A tryptophan stood out on the helical face of the target, a DUF3310 domain-containing protein from Thalassomonas. Its broad indole ring lay among aliphatic side chains and tyrosines, with charged residues around the edges of the site. The starting design was a helical minibinder of 91 residues. All structures were computed, as was every verdict on whether a change strengthened binding, weakened it or left it alone; nothing was measured.

Target sequence: MKGNNMVKANNKPAPQMSAEFTRLEDWLKVLTSTYSEYPSCSLAKVILYYVGRLMKHEDIMQARDKRCDYFCMHKHWLWLIENTDYRE

Starting binder sequence: MLKELEEKLEEVMEIVLEVAKKGGSDKLREIVELAREMVEDAEDKEIKELLIKLLKEILLKLARRFLDKIGKNSESYEEILEEVEEIVNEN

Predicted structure:
């Protein structure tokens, strides 16, 4: 990304992410939104899996803020899985 | 069986895609296409099975919300949703 700043500082283009990365982000949004309504261990595990894929995706190197966000999300979902009683 | 799960999800996706086309929802159509791509991309067997089961429920919920938003005064939409619910409940 030559000469472009991150974060829409007055009509500047956002960092370019591949279609694959954007697709994973869109999917993650659907999964986390569903979890808010229907929490389950299975859904949390799938969410953790896709957060992990986003953290390891090559495009993350050009988006430091997203890398930090997904790192925190990964810790959060791992904690949820380990500390939530999904029985019943 | 994974093949049976995939076949049932495909039925749900086709039904939801029809709802999206008749209702004019590009977003719902795009979500169905993303669901297809995620299942094809998933290589881990356990994740794939979980994803397939979850996607059937998610797609049904999204389709029902869409139909509620535009009004569910069409008998054909209600019949389509009943068919999808039947498929989901079989698993």
């Amino acid at each position: 990304m030559k000469g472009n700043n991150m974060v829409k500082a007055n009509n500047k283009p956002a960092p370019q992410m591949s279609a694959e990365f954007t697709r994973l982000e869109d999917w993650l949004k659907v999964l986390t939104s569903t979890y808010s309504e229907y929490p389950s261990c299975s859904l949390a595990k799938v969410i953790l899996y896709y957060v992990g894929r986003l953290m390891k995706h090559e495009d993350i190197m050009q988006a430091r803020d997203k890398r930090c966000d997904y790192f925190c999300m990964h810790k959060h979902w791992l904690w949820l899985i380990e500390n939530t009683d999904y029985r019943e | 069986m994974l093949k049976e799960l995939e076949e049932k999800l495909e039925e749900v996706m086709e039904i939801v895609l029809e709802v999206a086309k008749k209702g004019g929802s590009d977003k719902l159509r795009e979500i169905v296409e993303l669901a297809r791509e995620m299942v094809e991309d998933a290589e881990d067997k356990e994740i794939k099975e979980l994803l397939i089961k979850l996607l059937k429920e998610i797609l049904l919920k999204l389709a029902r919300r869409f139909l509620d938003k535009i009004g569910k005064n069409s008998e054909s939409y209600e019949e389509i949703l009943e068919e999808v619910e039947e498929i989901v409940n079989e698993n």

In the starting model, the binder's second helix laid L34 and M38 against that tryptophan, W27, while binder E37 and D41 formed salt bridges with target R23 and R53. The third helix ran along target Y49, V46, L43, T34 and Y38, and its R65 paired with target E37. Every substitution below was made in the binder, and each step was compared with the working design, the best one up to that point.

## Step 1: positions 34, 54 and 61

L34N, L54Y and K61A together weakened predicted binding. Binder L34 had rested on target W27, L54 on target L43 and V46, and K61 on target Y38. The variant could not be placed reliably, so its new contacts were unknown. A polar amide, a bulkier ring and a shortened side chain could each have disturbed the fit, but their effects could not be separated. The starting sequence remained the working design.

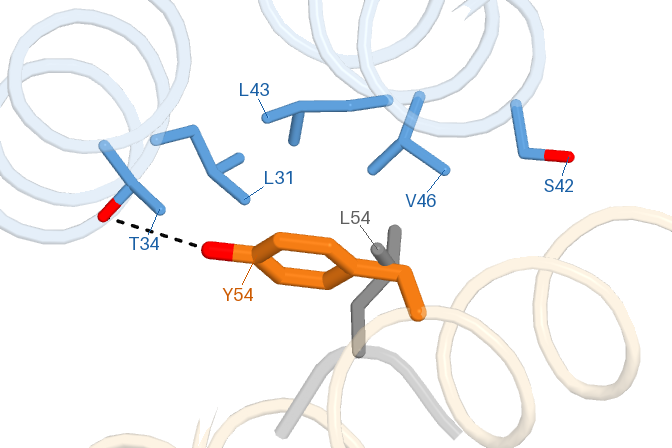
L54Y is shown with target L31, T34, S42, L43 and V46, with the old side chain in gray, the new one in orange and the target's residues in blue. Each close-up shows one of several predicted models, with close polar atoms joined by dashes; the text goes by what most predictions agree on, which may be fewer bonds.

## Step 2: position 37

With E37D, predicted binding was essentially unchanged. The binder's glutamate had formed a salt bridge with target R23, whereas aspartate, one methylene shorter, lost it and only grazed target W27. That ion pair therefore seemed to contribute little, as is common where water competes for both charges. Glutamate was retained.

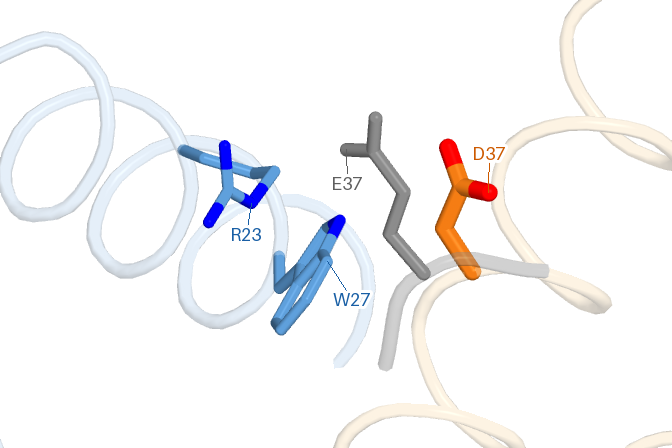
E37D is shown with target R23 and W27.

## Step 3: positions 34, 47 and 55

Predicted binding was far weaker after L34R, I47Y and L55E. Binder L34 had lain against target W27 and I47 against target Y49, while L55 had no consistent partner. No dependable model of the complex emerged. Putting charges in place of leucines near a largely nonpolar surface may have been costly, as may the larger ring at 47. All three substitutions were discarded.

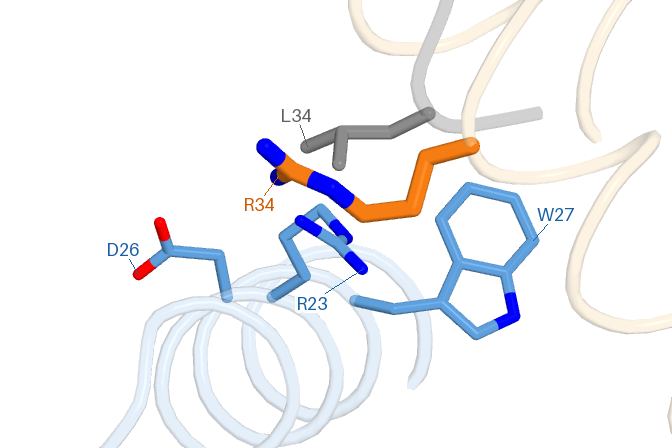
L34R is shown with target R23, D26 and W27.

## Step 4: position 27

K27Y made predicted binding stronger. Neither the lysine nor the tyrosine at this position in the binder's second helix kept a steady contact with the target. Elsewhere, binder L54 gained a contact with target S42. An indirect effect on how the helices sat was possible, but the contacts did not explain the gain. The variant became the working design.

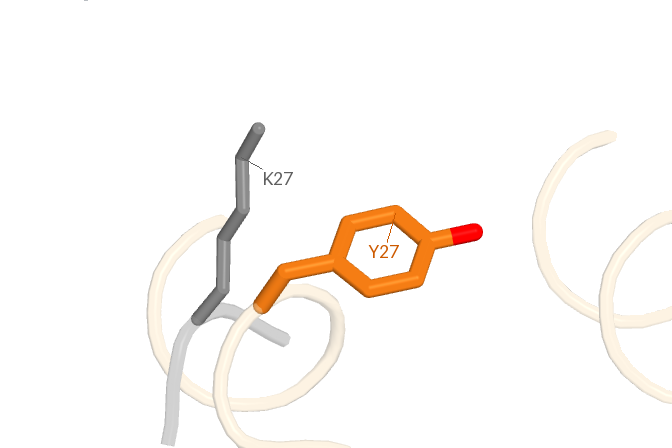
K27Y is shown with no target residue close enough to be drawn.

## Step 5: positions 47, 50 and 58

The combination of I47M, L50I and I58V gave weaker predicted binding. These residues of the binder's third helix had met target Y49, V46 and T34, respectively, and the variant's placement was too uncertain to show what replaced those contacts. All three side chains stayed hydrophobic, which suggested that shape or reach mattered somewhere along this strip. The working design stayed as it was.

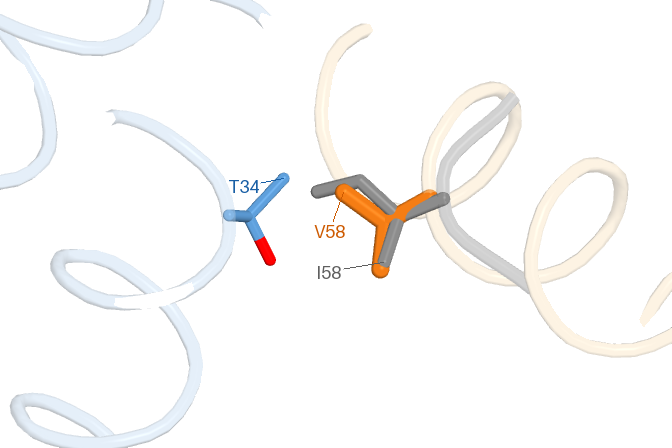
I58V is shown with target T34, with the variant laid onto the earlier design's pose.

## Step 6: position 50

On its own, L50I also weakened predicted binding. The binder's leucine had sat against target V46, and with isoleucine the complex again lacked a reliable arrangement. Isoleucine has the same volume but branches at the beta carbon, nearer the backbone, which may have spoiled the fit. This substitution could have accounted for the previous loss, though that did not clear the other two. Leucine stayed.

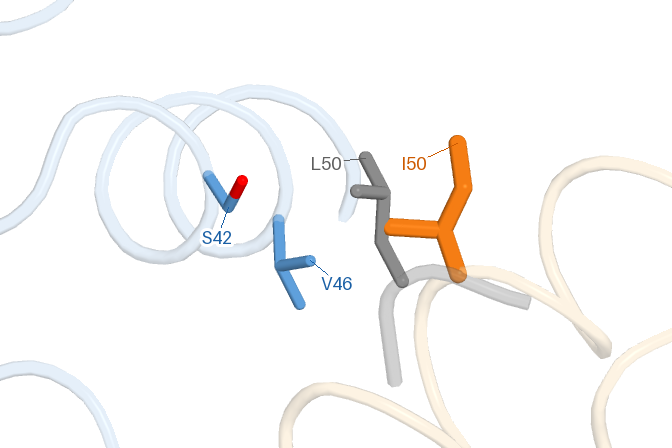
L50I is shown with target S42 and V46.

## Step 7: positions 38, 42 and 45

M38H, A42L and K45E together strengthened predicted binding. Binder M38 had touched target W27 and Y50, and histidine kept W27 while trading Y50 for L24. In the binder's loop, A42 had made no lasting contact, but leucine reached target Y49. Position 45 had no steady partner before or after, and binder L34 lost a contact with target R23.

A compact ring beside the tryptophan and extra nonpolar cover for the tyrosine were both plausible benefits, although no single substitution could be credited. All three entered the working design.

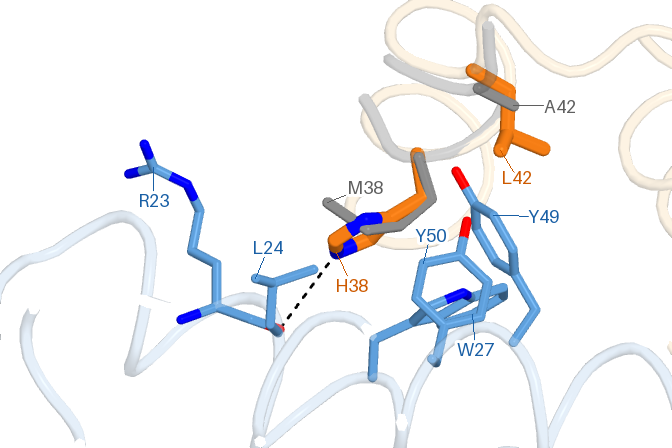
M38H and A42L are shown with target R23, L24, W27, Y49 and Y50.

## Step 8: position 35

Predicted binding became weaker with A35W. The binder's alanine had lain against target W27, and the new tryptophan did too, but binder H38 lost its contact with target L24. The large ring probably took up room that had let the helix settle closely, disturbing a neighbor one turn away. Alanine was kept.

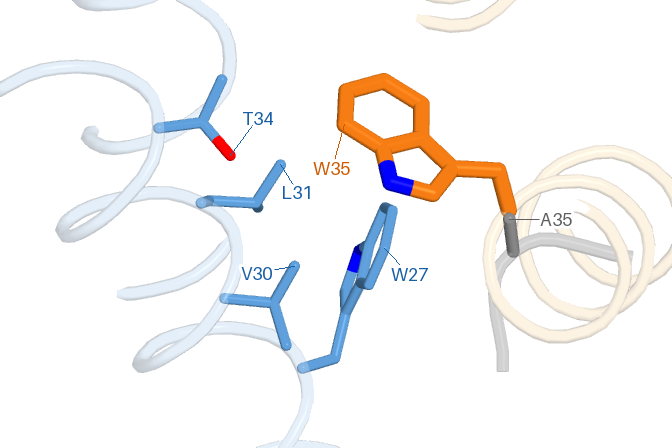
A35W is shown with target W27, V30, L31 and T34.

## Step 9: position 65

R65N left predicted binding much weaker. The binder's arginine had formed a salt bridge with target E37, and without it the binder could not be positioned with confidence. Asparagine is polar but short and neutral, so the loss suggested a need for arginine's charge, its reach or both. The substitution was dropped.

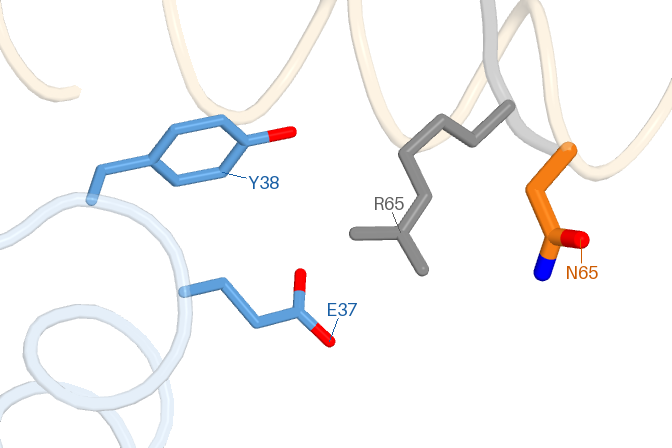
R65N is shown with target E37 and Y38, with the variant laid onto the earlier design's pose.

## Step 10: positions 31, 38 and 55

I31V, H38M and L55W, made together, led to weaker predicted binding. Shortening binder I31 removed its contact with target V30, which the new W55 reached instead; L55 had only brushed target W27. Methionine at 38 kept target W27 but exchanged L24 for target L31 and Y50.

Binder D41 gained a contact with W27, while binder A35 and L51 lost theirs. The packing around the target's tryptophan had apparently been rearranged for the worse, though the responsible substitution was unclear. None was carried forward.

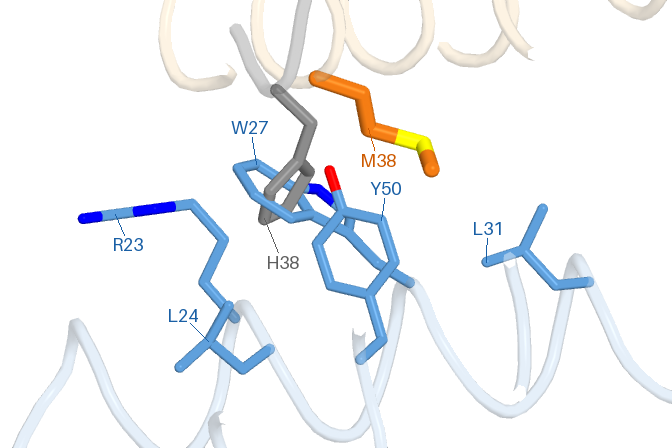
H38M is shown with target R23, L24, W27, L31 and Y50.

## Step 11: position 65

With R65L, predicted binding was far weaker. The salt bridge to target E37 disappeared, and the binder's leucine made only glancing contact with target Y38. A polar and a nonpolar replacement had now both cost a great deal, supporting the inference that this end of the interface relied on a long, positive side chain. Arginine remained.

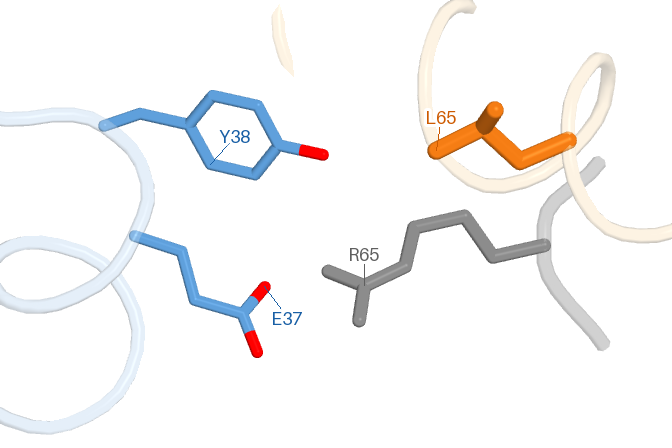
R65L is shown with target E37 and Y38.

## Step 12: positions 31, 41 and 55

Weaker predicted binding followed I31L, D41P and L55V. Leucine at binder position 31 scarcely reached target V30, which isoleucine had met firmly, and proline at 41 gave up the salt bridge with target R53. Binder V55 sat more closely against target W27 than leucine had, and binder L51 gained target Y50.

Those additions seemingly did not cover the losses. Proline also lacks the backbone amide hydrogen used in helical hydrogen bonds and may have distorted the end of the helix, but its effect was not isolated. The working design was unchanged.

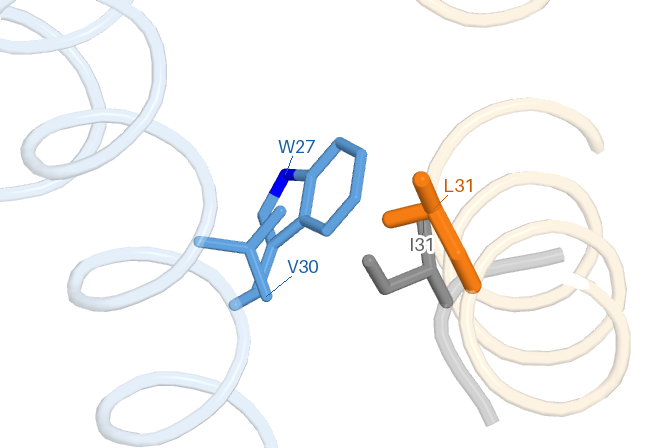
I31L is shown with target W27 and V30.

## Step 13: position 35

A35V sharply weakened predicted binding. The binder's alanine had fitted against target W27, whereas the valine variant yielded no trustworthy binding arrangement. Taken with A35W, this suggested a tight spot best suited to a small side chain. Size alone did not explain why valine fared worse than tryptophan; its branching beside the backbone may have been harder to accommodate. Alanine again stayed.

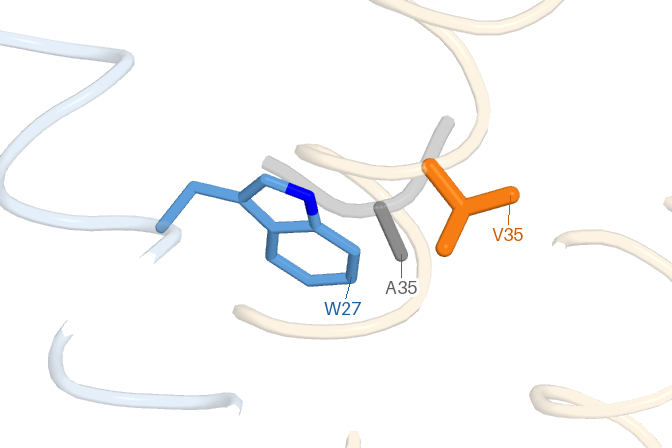
A35V is shown with target W27.

## Step 14: position 34

Predicted binding grew stronger with L34M. The binder's leucine had contacted target W27, and methionine kept that contact while extending to target D26 and V30. Its flexible, unbranched chain probably followed the surface around the indole more closely, and sulfur often sits favorably near aromatic rings. The earlier asparagine and arginine variants were consistent with a nonpolar preference here, although both had carried other substitutions. M34 joined the working design.

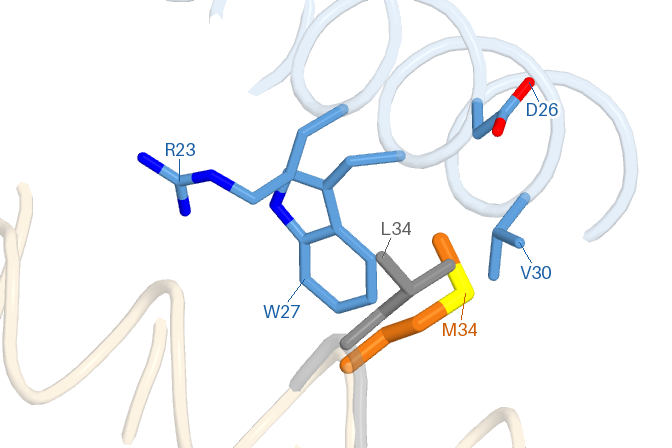
L34M is shown with target R23, D26, W27 and V30.

## Step 15: position 38

H38Y resulted in weaker predicted binding. The binder's histidine had nestled against target R23, L24 and W27. Tyrosine kept L24 and W27, reached Y50 and made a hydrogen bond to the backbone of L24, but lost R23. The longer ring may have fitted less comfortably, and a new hydrogen bond need not repay the cost of taking its partners out of water. Histidine was retained.

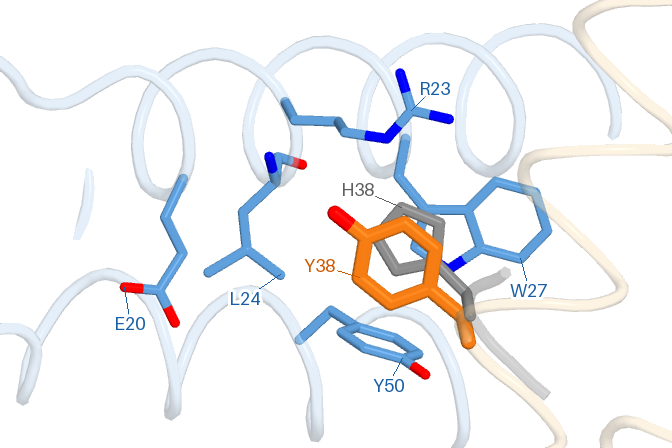
H38Y is shown with target E20, R23, L24, W27 and Y50.

## Step 16: position 38

After H38I, predicted binding was much weaker. Isoleucine kept only target W27, giving up the histidine's contacts with target R23 and L24. Alongside the methionine and tyrosine variants, this suggested that the position benefited from a compact, flat, partly polar ring more than from hydrophobicity or bulk. The substitution was not adopted.

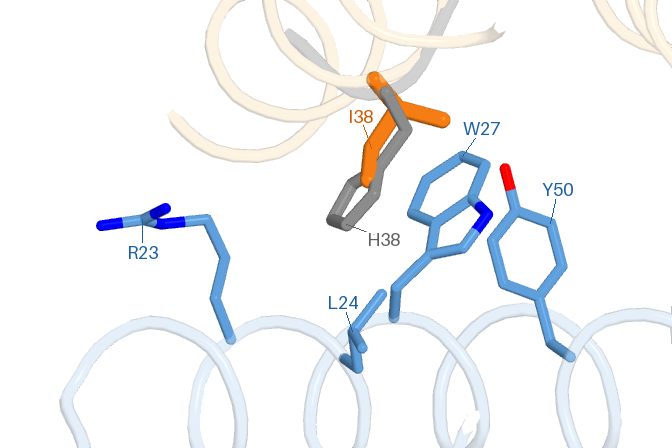
H38I is shown with target R23, L24, W27 and Y50.

## Step 17: position 61

K61I weakened predicted binding. Both the binder's lysine and the isoleucine lay against target Y38, so the contacts offered no clear explanation. Lysine can lay its long hydrocarbon stem along a ring while leaving its charge in water, which a short, branched side chain cannot do. Lysine stayed.

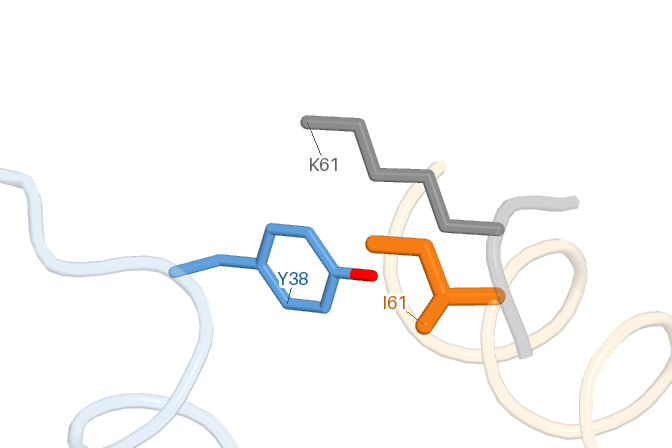
K61I is shown with target Y38.

## The resulting design

The best design came from step 14 and carried K27Y, L34M, M38H, A42L and K45E. Its predicted binding was far stronger than that of the starting design, and its interface was modelled with confidence.

Final binder sequence: MLKELEEKLEEVMEIVLEVAKKGGSDYLREIVEMAREHVEDLEDEEIKELLIKLLKEILLKLARRFLDKIGKNSESYEEILEEVEEIVNEN

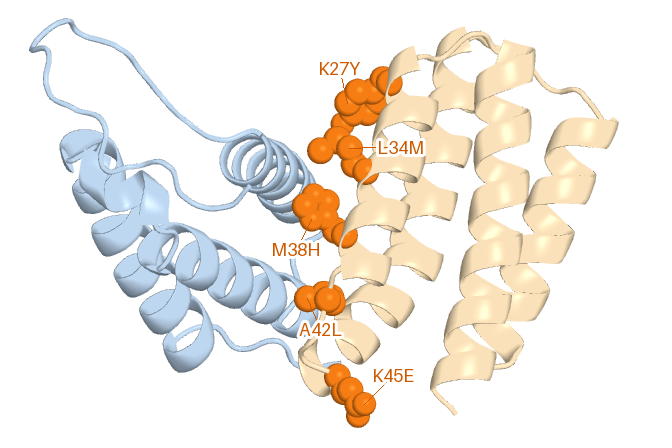
The whole final complex is shown with the target in pale blue, the binder in pale orange and the side chains that differ from the start as orange spheres.

## What this target wants from a binder

The predictions favored a close fit around target W27: a flexible methionine at binder position 34, a small alanine at 35 and a compact histidine at 38, with binder L51 also against the ring and I31 on nearby target V30. Nonpolar contacts continued through binder L42 and I47 on target Y49, L50 on target K45, L54 on target S42, L43 and V46, and I58 on target T34. Of these, only L50 was tested alone. Binder Y27 was also favored, for reasons the interface did not reveal.

At the edge, the predictions favored long, positive side chains, with binder K61 against target Y38 and especially R65 opposite target E37. The salt bridge from binder D41 to target R53 persisted but was never tested in isolation, while the one from binder E37 to target R23 appeared dispensable. The computed outcomes argued against enlarging position 35, replacing H38 with tyrosine, putting beta-branched residues at 35, 38, 50 or 61, and, above all at the rim, giving up the arginine at 65.